The target is a polymerase beta nucleotidyltransferase domain-containing protein from the Bacteroidota/Chlorobiota group.

Target sequence: MDMDKRTNKNISDYIASIAKQNSRLLKAYLFGSYARQLDKPESDIDIALVIENLDDDERFDLQVQLMLLAARFDSRIEPHPVSSNDFDSSNPFIVEIKKTGIEIEPRTPNTWYSQQGF

Starting minibinder: SNPMLDFFRAGFAKVKKGYPDKDQTEAEAIFQEGVNAIEAESDEERQGQILAKTLRRIIKLLQ

All structures and binding outcomes here come from prediction, and none has been measured.

Round 1 makes two replacements in the binder, Tyr19→Phe in a loop and Arg56→Ile in helix 3. The starting design has no reliable placement on the target, so neither old residue has assignable contacts. When the pair is modeled, the complex is destabilized. The placement stays uncertain, leaving the loss unexplained, and both replacements are dropped.

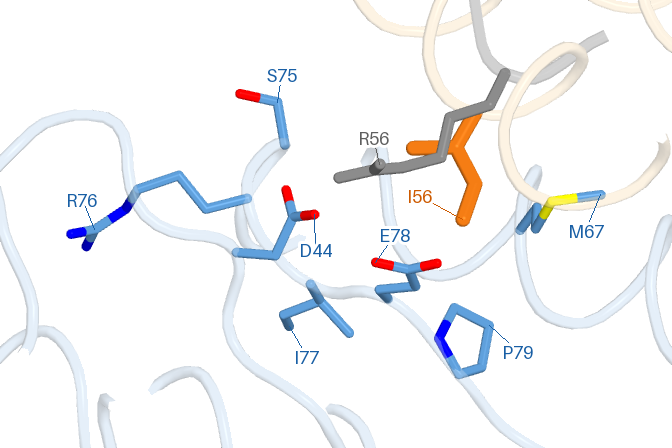
Arg56→Ile near target Asp44, Met67 and Glu78, with the old side chain gray, the new one orange and target residues blue. Dashes in these pictures mark polar contacts in a single prediction; only those that persist from model to model count as bonds in the text.

Round 2 tries Lys14→Leu and Val15→Phe in the binder's helix 1, again with the original contacts unknown. In this binder, the pair reduces predicted binding. The more hydrophobic helix finds no clear docking position, and the starting design stays.

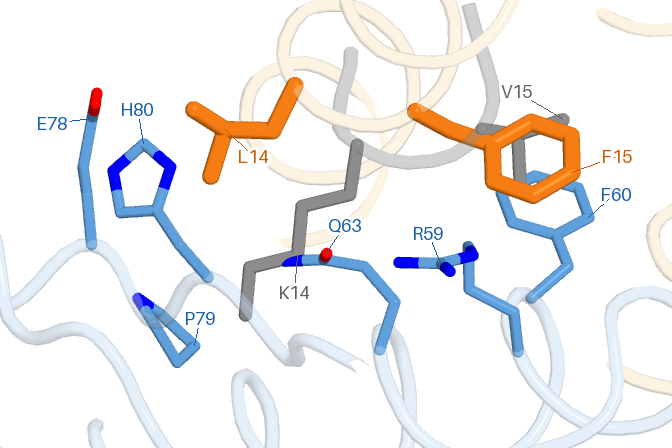
Lys14→Leu and Val15→Phe near target Arg59, Phe60 and Gln63, with the old binder laid onto the new pose.

Round 3 puts an aromatic ring into helix 1 with Met4→Phe, replacing a flexible side chain whose partners are undefined. Put simply, the binder is predicted to stick less tightly. There is no dependable pose to show why, and Met4 is kept.

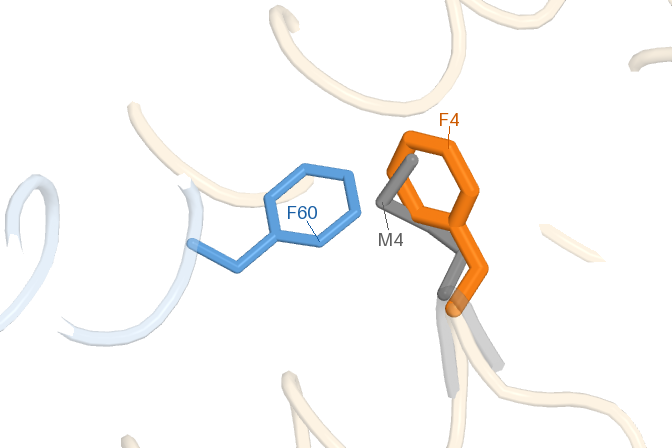
Met4→Phe near target Phe60, with the old binder superimposed on the new pose.

Round 4 tests Tyr19→Met alone, at a loop position still without assignable contacts. The variant underperforms the starting design in the prediction. Its binding mode is also unresolved, and the tyrosine stays.

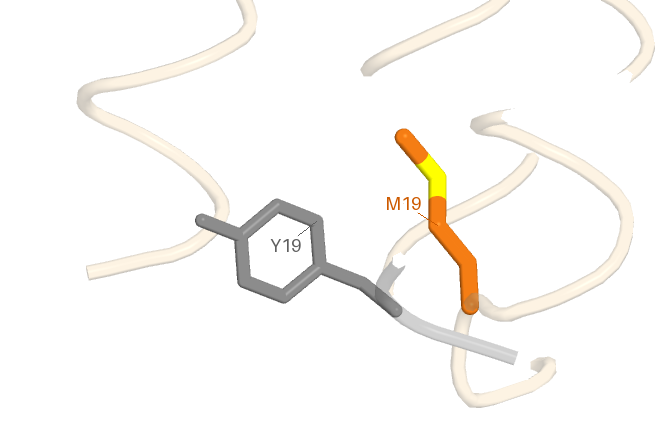
Tyr19→Met, with the old binder laid onto the new pose and no target residue close enough to draw.

Round 5 combines Phe7→Arg and Lys14→Met in helix 1, where neither old residue has a known partner. When these are modeled, the complex is stabilized. The binder now has a defined pose, with its Arg7 against target Phe60 and its Met14 against target Val64. Both long side chains plausibly cover hydrophobic surface on the target helix, though their contributions cannot be separated. Both are carried forward.

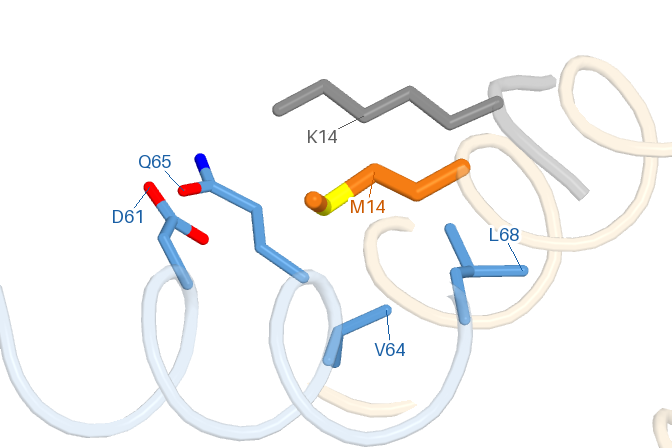
Lys14→Met beside target Asp61, Val64, Gln65 and Leu68.

Round 6 makes Gly18→Glu in helix 1, where the glycine has no consistent contact with the target. In this binder, the replacement greatly boosts predicted binding. Glu18 lies against target Leu68 and forms a salt bridge with target Arg72. Elsewhere, binder Met4, Arg7 and Ala52 gain contacts with target Phe60, Asp57 and Gln63 respectively, while binder Lys60 loosens from target Ser75. Glutamate probably suits this spot because its methylenes cover the leucine while its carboxylate reaches the arginine, and it may also steady the helix. Glu18 is kept.

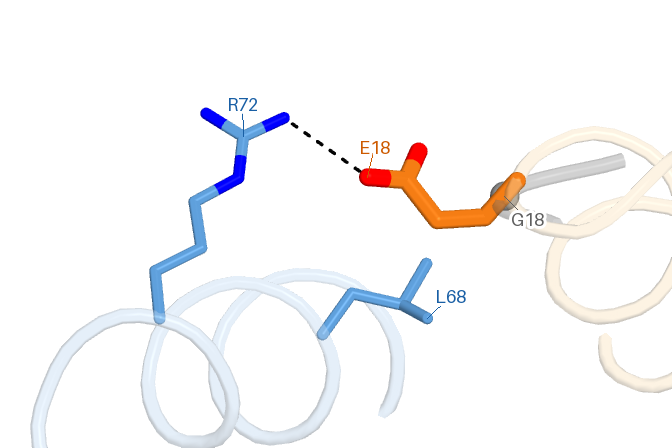
Gly18→Glu beside target Leu68 and Arg72.

Round 7 pairs Tyr19→Ile with Ala52→Gly. Binder Tyr19 grazes target Leu68 and Ala71, and Ala52, in the binder's helix 3, rests on target Gln63. The pair is expected to make the binder stick less tightly. Ile19 has no lasting contact, Gly52 only brushes target Met67, and binder Met4 and Arg7 lose their new contacts, although others form elsewhere. Glycine may weaken both packing and helix, but either replacement could be responsible, and neither is retained.

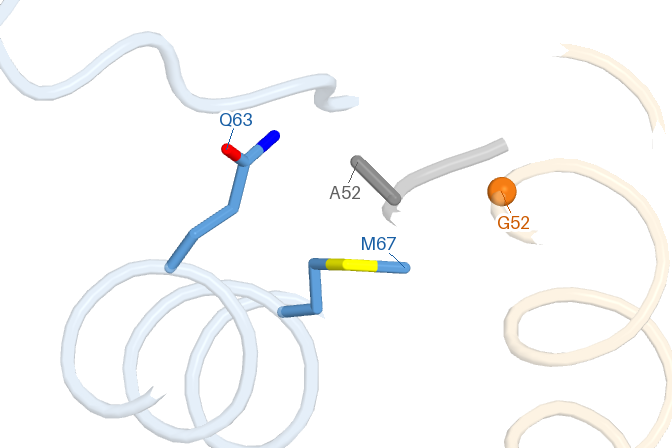
Ala52→Gly beside target Gln63 and Met67.

Round 8 tries Arg7→His and Arg57→Glu. Binder Arg7 pairs with target Asp57 and leans on target Phe60, while binder Arg57 has no regular partner. In the prediction, the variant roughly matches the best design so far, which stays unchanged. His7 still covers target Phe60 but forms no salt bridge, suggesting that this charge pair is dispensable.

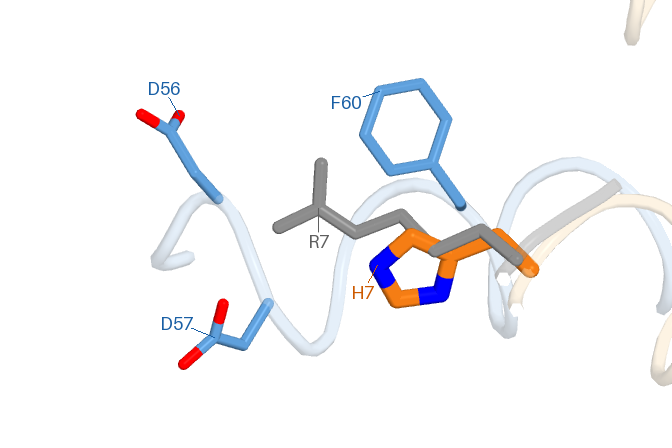
Arg7→His beside target Asp56, Asp57 and Phe60.

Round 9 combines Met4→Phe and Tyr19→Ile. The methionine sits on target Phe60, and the tyrosine lightly touches target Leu68 and Ala71. When the pair is modeled, the complex is strongly destabilized. The binder no longer has a trustworthy placement, so contacts cannot explain the loss. Both replacements have appeared in weaker variants already, so each may contribute. Both are dropped.

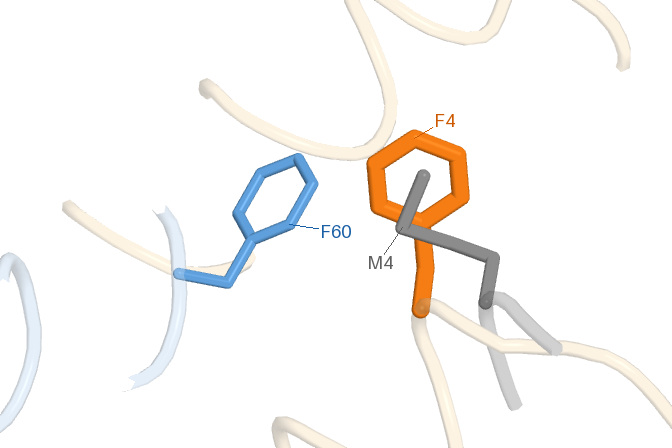
Met4→Phe beside target Phe60.

Round 10 makes Gly48→Tyr in helix 3 and Gln63→His at the binder's C-terminus. The glycine only skims target Phe60, and the glutamine skims target Ala71 and Ser75. In this binder, the pair boosts predicted binding. Tyr48 lies across target Arg59, Phe60 and Gln63, hydrogen bonding to the last. His63 rests on target Ala71 and hydrogen bonds to its backbone, and binder Glu45 gains a salt bridge with target Arg59. The two rings probably extend the interface at opposite ends of helix 3, and both are carried forward.

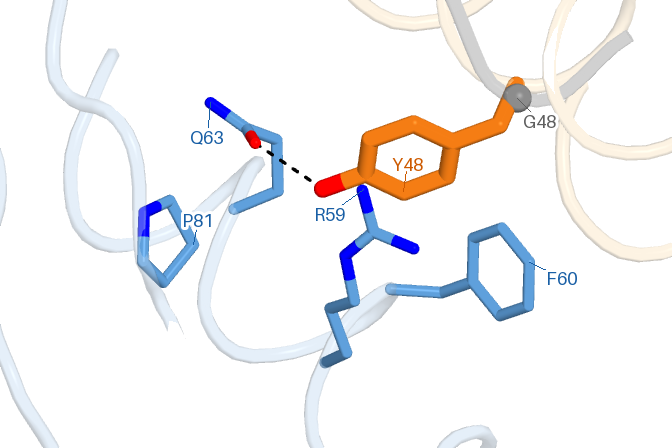
Gly48→Tyr beside target Arg59, Phe60, Gln63 and Pro81.

Round 11 tests Arg7→Lys and Glu44→Arg. Binder Arg7 contacts target Asp57 and Phe60, whereas binder Glu44 has no persistent contact. Put simply, the binder is predicted to stick about as before. Lys7 reproduces both arginine contacts, and Arg44 reaches target Phe60 and forms a salt bridge with target Asp56. That extra bridge may be too exposed to water to add much. Neither replacement is adopted.

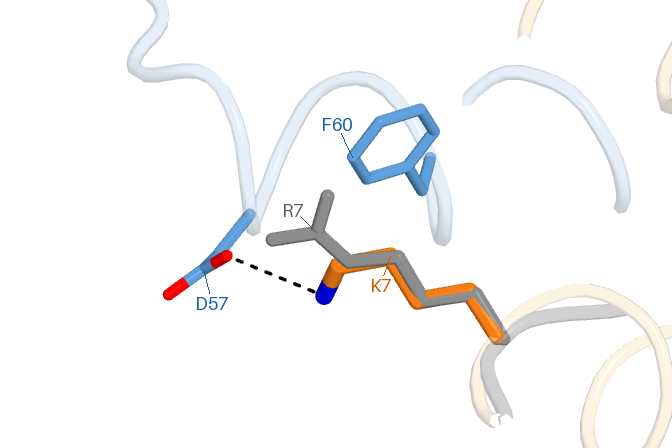
Arg7→Lys beside target Asp57 and Phe60.

Round 12 makes Ile59→Trp in helix 3, where the isoleucine nestles against target Met67 and Leu68. The variant is predicted to underperform the best design so far by a wide margin. No credible pose remains, possibly because the indole is too bulky for the space between the helices. Ile59 stays.

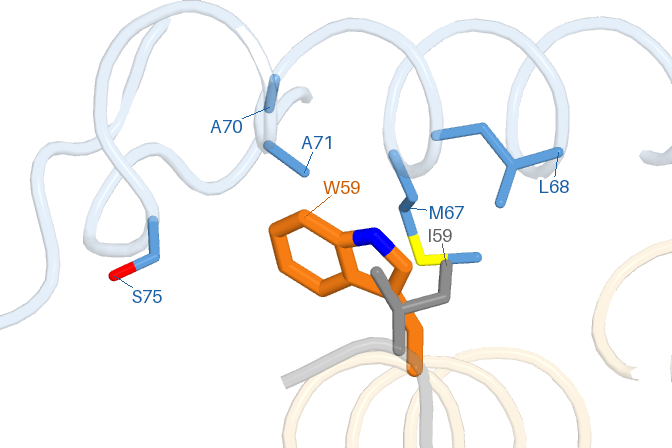
Ile59→Trp beside target Met67, Leu68 and Ala71.

Round 13 pairs Leu55→Ile with His63→Ser. Binder Leu55 grazes target Val64 and Met67, and binder His63 holds target Ala71. When the pair is modeled, the complex's stability is essentially unaffected. Ile55 fits against target Phe60, Val64 and Met67, while Ser63 loses the backbone hydrogen bond. Closer central packing may offset the looser terminus. Neither is kept.

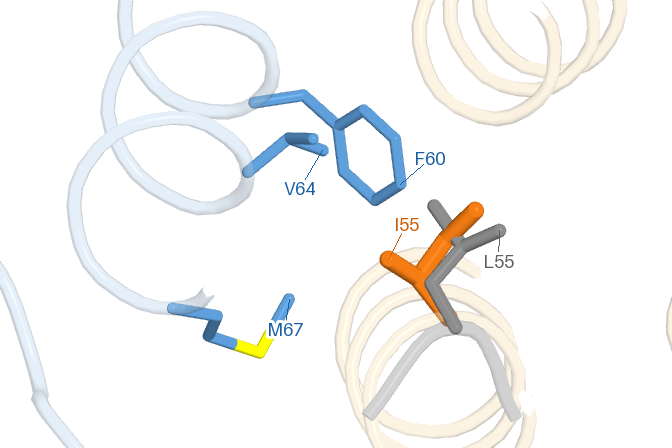
Leu55→Ile beside target Phe60, Val64 and Met67.

Round 14 tries Met14→Arg and Ala52→Val, at binder positions that contact target Val64 and Gln63 respectively. In this binder, the pair does not appreciably alter predicted binding. Arg14 still covers target Val64, presumably with its aliphatic stem, and Val52 adds target Met67. Lost polar contacts to target Asp57, Arg59 and Gln63 may cancel the added packing. The design stays as it is.

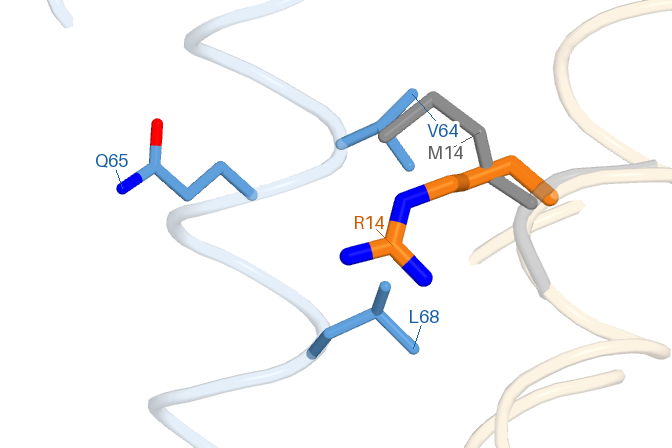
Met14→Arg beside target Val64, Gln65 and Leu68.

Round 15 combines Met14→Leu and Tyr48→Phe. The methionine touches target Val64, and the tyrosine spans target Arg59, Phe60 and Gln63. The binder is expected to stick much as before. Phe48 keeps the packing without the hydrogen bond to target Gln63, so the ring probably matters more than the hydroxyl. Leu14 only brushes target Val64 and Gln65. Neither is carried forward.

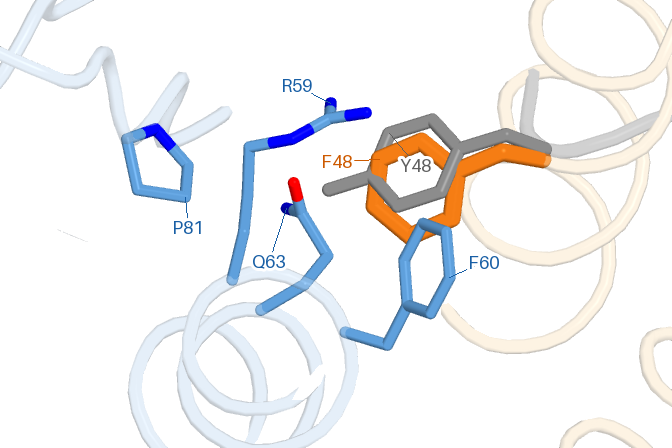
Tyr48→Phe beside target Arg59, Phe60, Gln63 and Pro81.

Round 16 makes Met14→Ile and Lys60→His. Binder Met14 rests on target Val64, and binder Lys60 has marginal contact with target Asp44 and Ser75. The variant is computed to be about level with the best design so far and is not adopted. Ile14 keeps the valine contact and His60 grazes target Ser75, while binder Arg56 loses its salt bridge with target Glu78. Position 14 appears to accept several shapes.

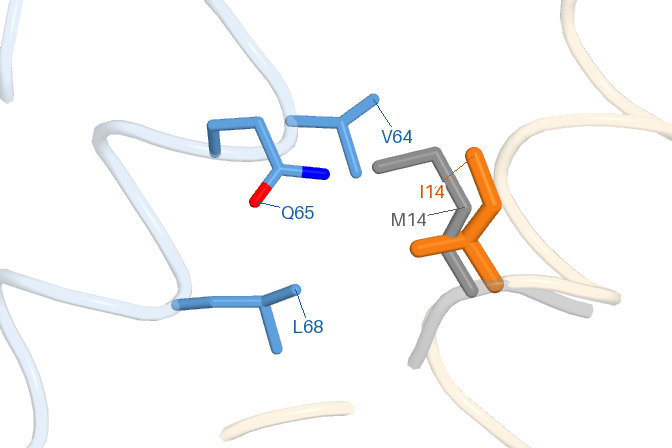
Met14→Ile beside target Val64, Gln65 and Leu68.

Round 17 tests Tyr19→Ile on its own, replacing a ring that just reaches target Leu68 and Ala71. When it is modeled, the complex is destabilized. Ile19 makes no stable contact, binder Glu18 slips off target Leu68, and binder His63 releases target Ala71. The tyrosine may therefore help position this end of the binder despite its slight direct contact, and it stays.

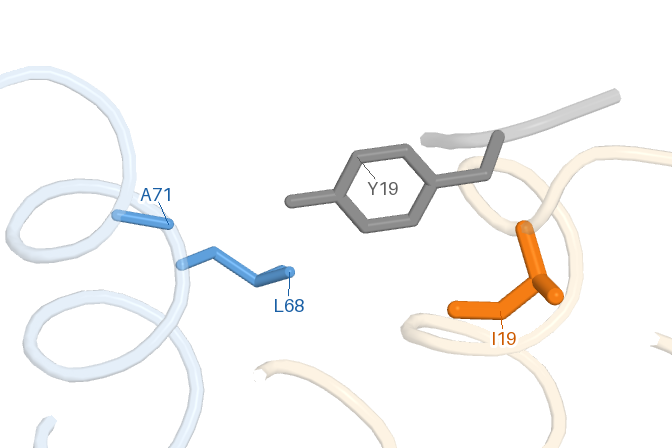
Tyr19→Ile beside target Leu68 and Ala71.

Round 18 tries Tyr48→Val and His63→Val. The tyrosine covers target Arg59, Phe60 and Gln63, and the histidine bonds to target Ala71. In this binder, the pair reduces predicted binding. Val48 loses regular contact, Val63 only skims target Ala71, and the salt bridges to target Asp57 and Arg59 disappear. Valine is probably too short to stand in for the ring at 48, though the two effects are not separated. Both are dropped.

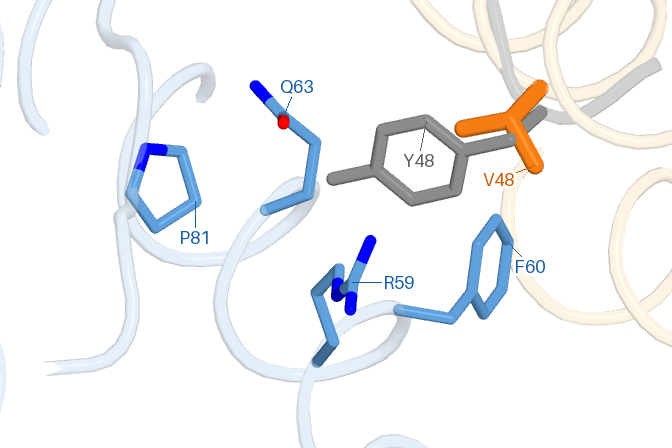
Tyr48→Val beside target Arg59, Phe60, Gln63 and Pro81.

Round 19 pairs Ala52→Ser with Ile59→Arg. The alanine sits against target Gln63, and the isoleucine against target Met67 and Leu68. Put simply, the binder is predicted to stick far less tightly. Ser52 hardly reaches target Gln63, and Arg59 contacts target Met67 and bonds to its backbone but leaves target Leu68. Binder Lys53, Arg56 and His63 also lose polar contacts. A long, charged side chain probably fits this hydrophobic patch poorly, although the serine may share the blame. Neither is kept.

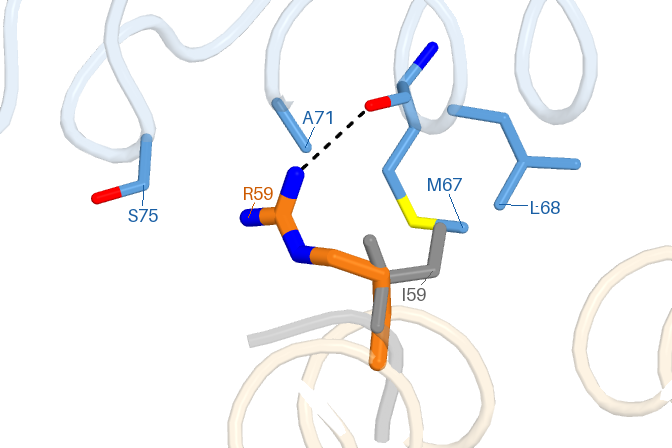
Ile59→Arg beside target Met67, Leu68, Ala71 and Ser75.

The best design overall comes from round 10 and carries Phe7→Arg, Lys14→Met, Gly18→Glu, Gly48→Tyr and Gln63→His. It has a confidently modeled interface and is predicted to bind far better than the start.

Final sequence: SNPMLDRFRAGFAMVKKEYPDKDQTEAEAIFQEGVNAIEAESDEERQYQILAKTLRRIIKLLH

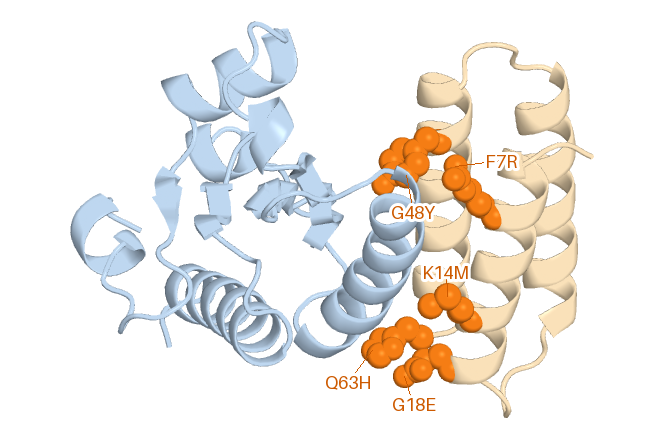
The final complex, with the target pale blue, the binder pale orange and side chains that differ from the start as orange spheres.

The predictions favor a binder that covers target Phe60, Val64, Met67 and Leu68 and pairs with the charges around them. The clearest preference is glutamate at binder position 18, facing target Leu68 and Arg72. Binder position 59 favors a compact hydrophobic residue such as isoleucine, and position 19 favors tyrosine. Paired replacements point to an aromatic ring at 48, accompanied in the best design by His63. Binder Arg56 forms salt bridges with target Asp44 and Glu78 and hydrogen bonds to the target backbone from Ser75 to Ile77, so it looks worth preserving, though it is never replaced alone. Binder Glu45 and Lys53 add bridges to target Arg59 and Glu78.

There is more freedom at binder position 7, where arginine, lysine and histidine all cover target Phe60, and at 14, where methionine, leucine, isoleucine and arginine appear in comparable designs. Position 52 appears to accept alanine or valine. The predictions disfavor tryptophan at 59, phenylalanine at 4, and isoleucine or methionine at 19. On the weaker evidence of paired replacements, they also argue against arginine at 59, valine at 48, and glycine or serine at 52.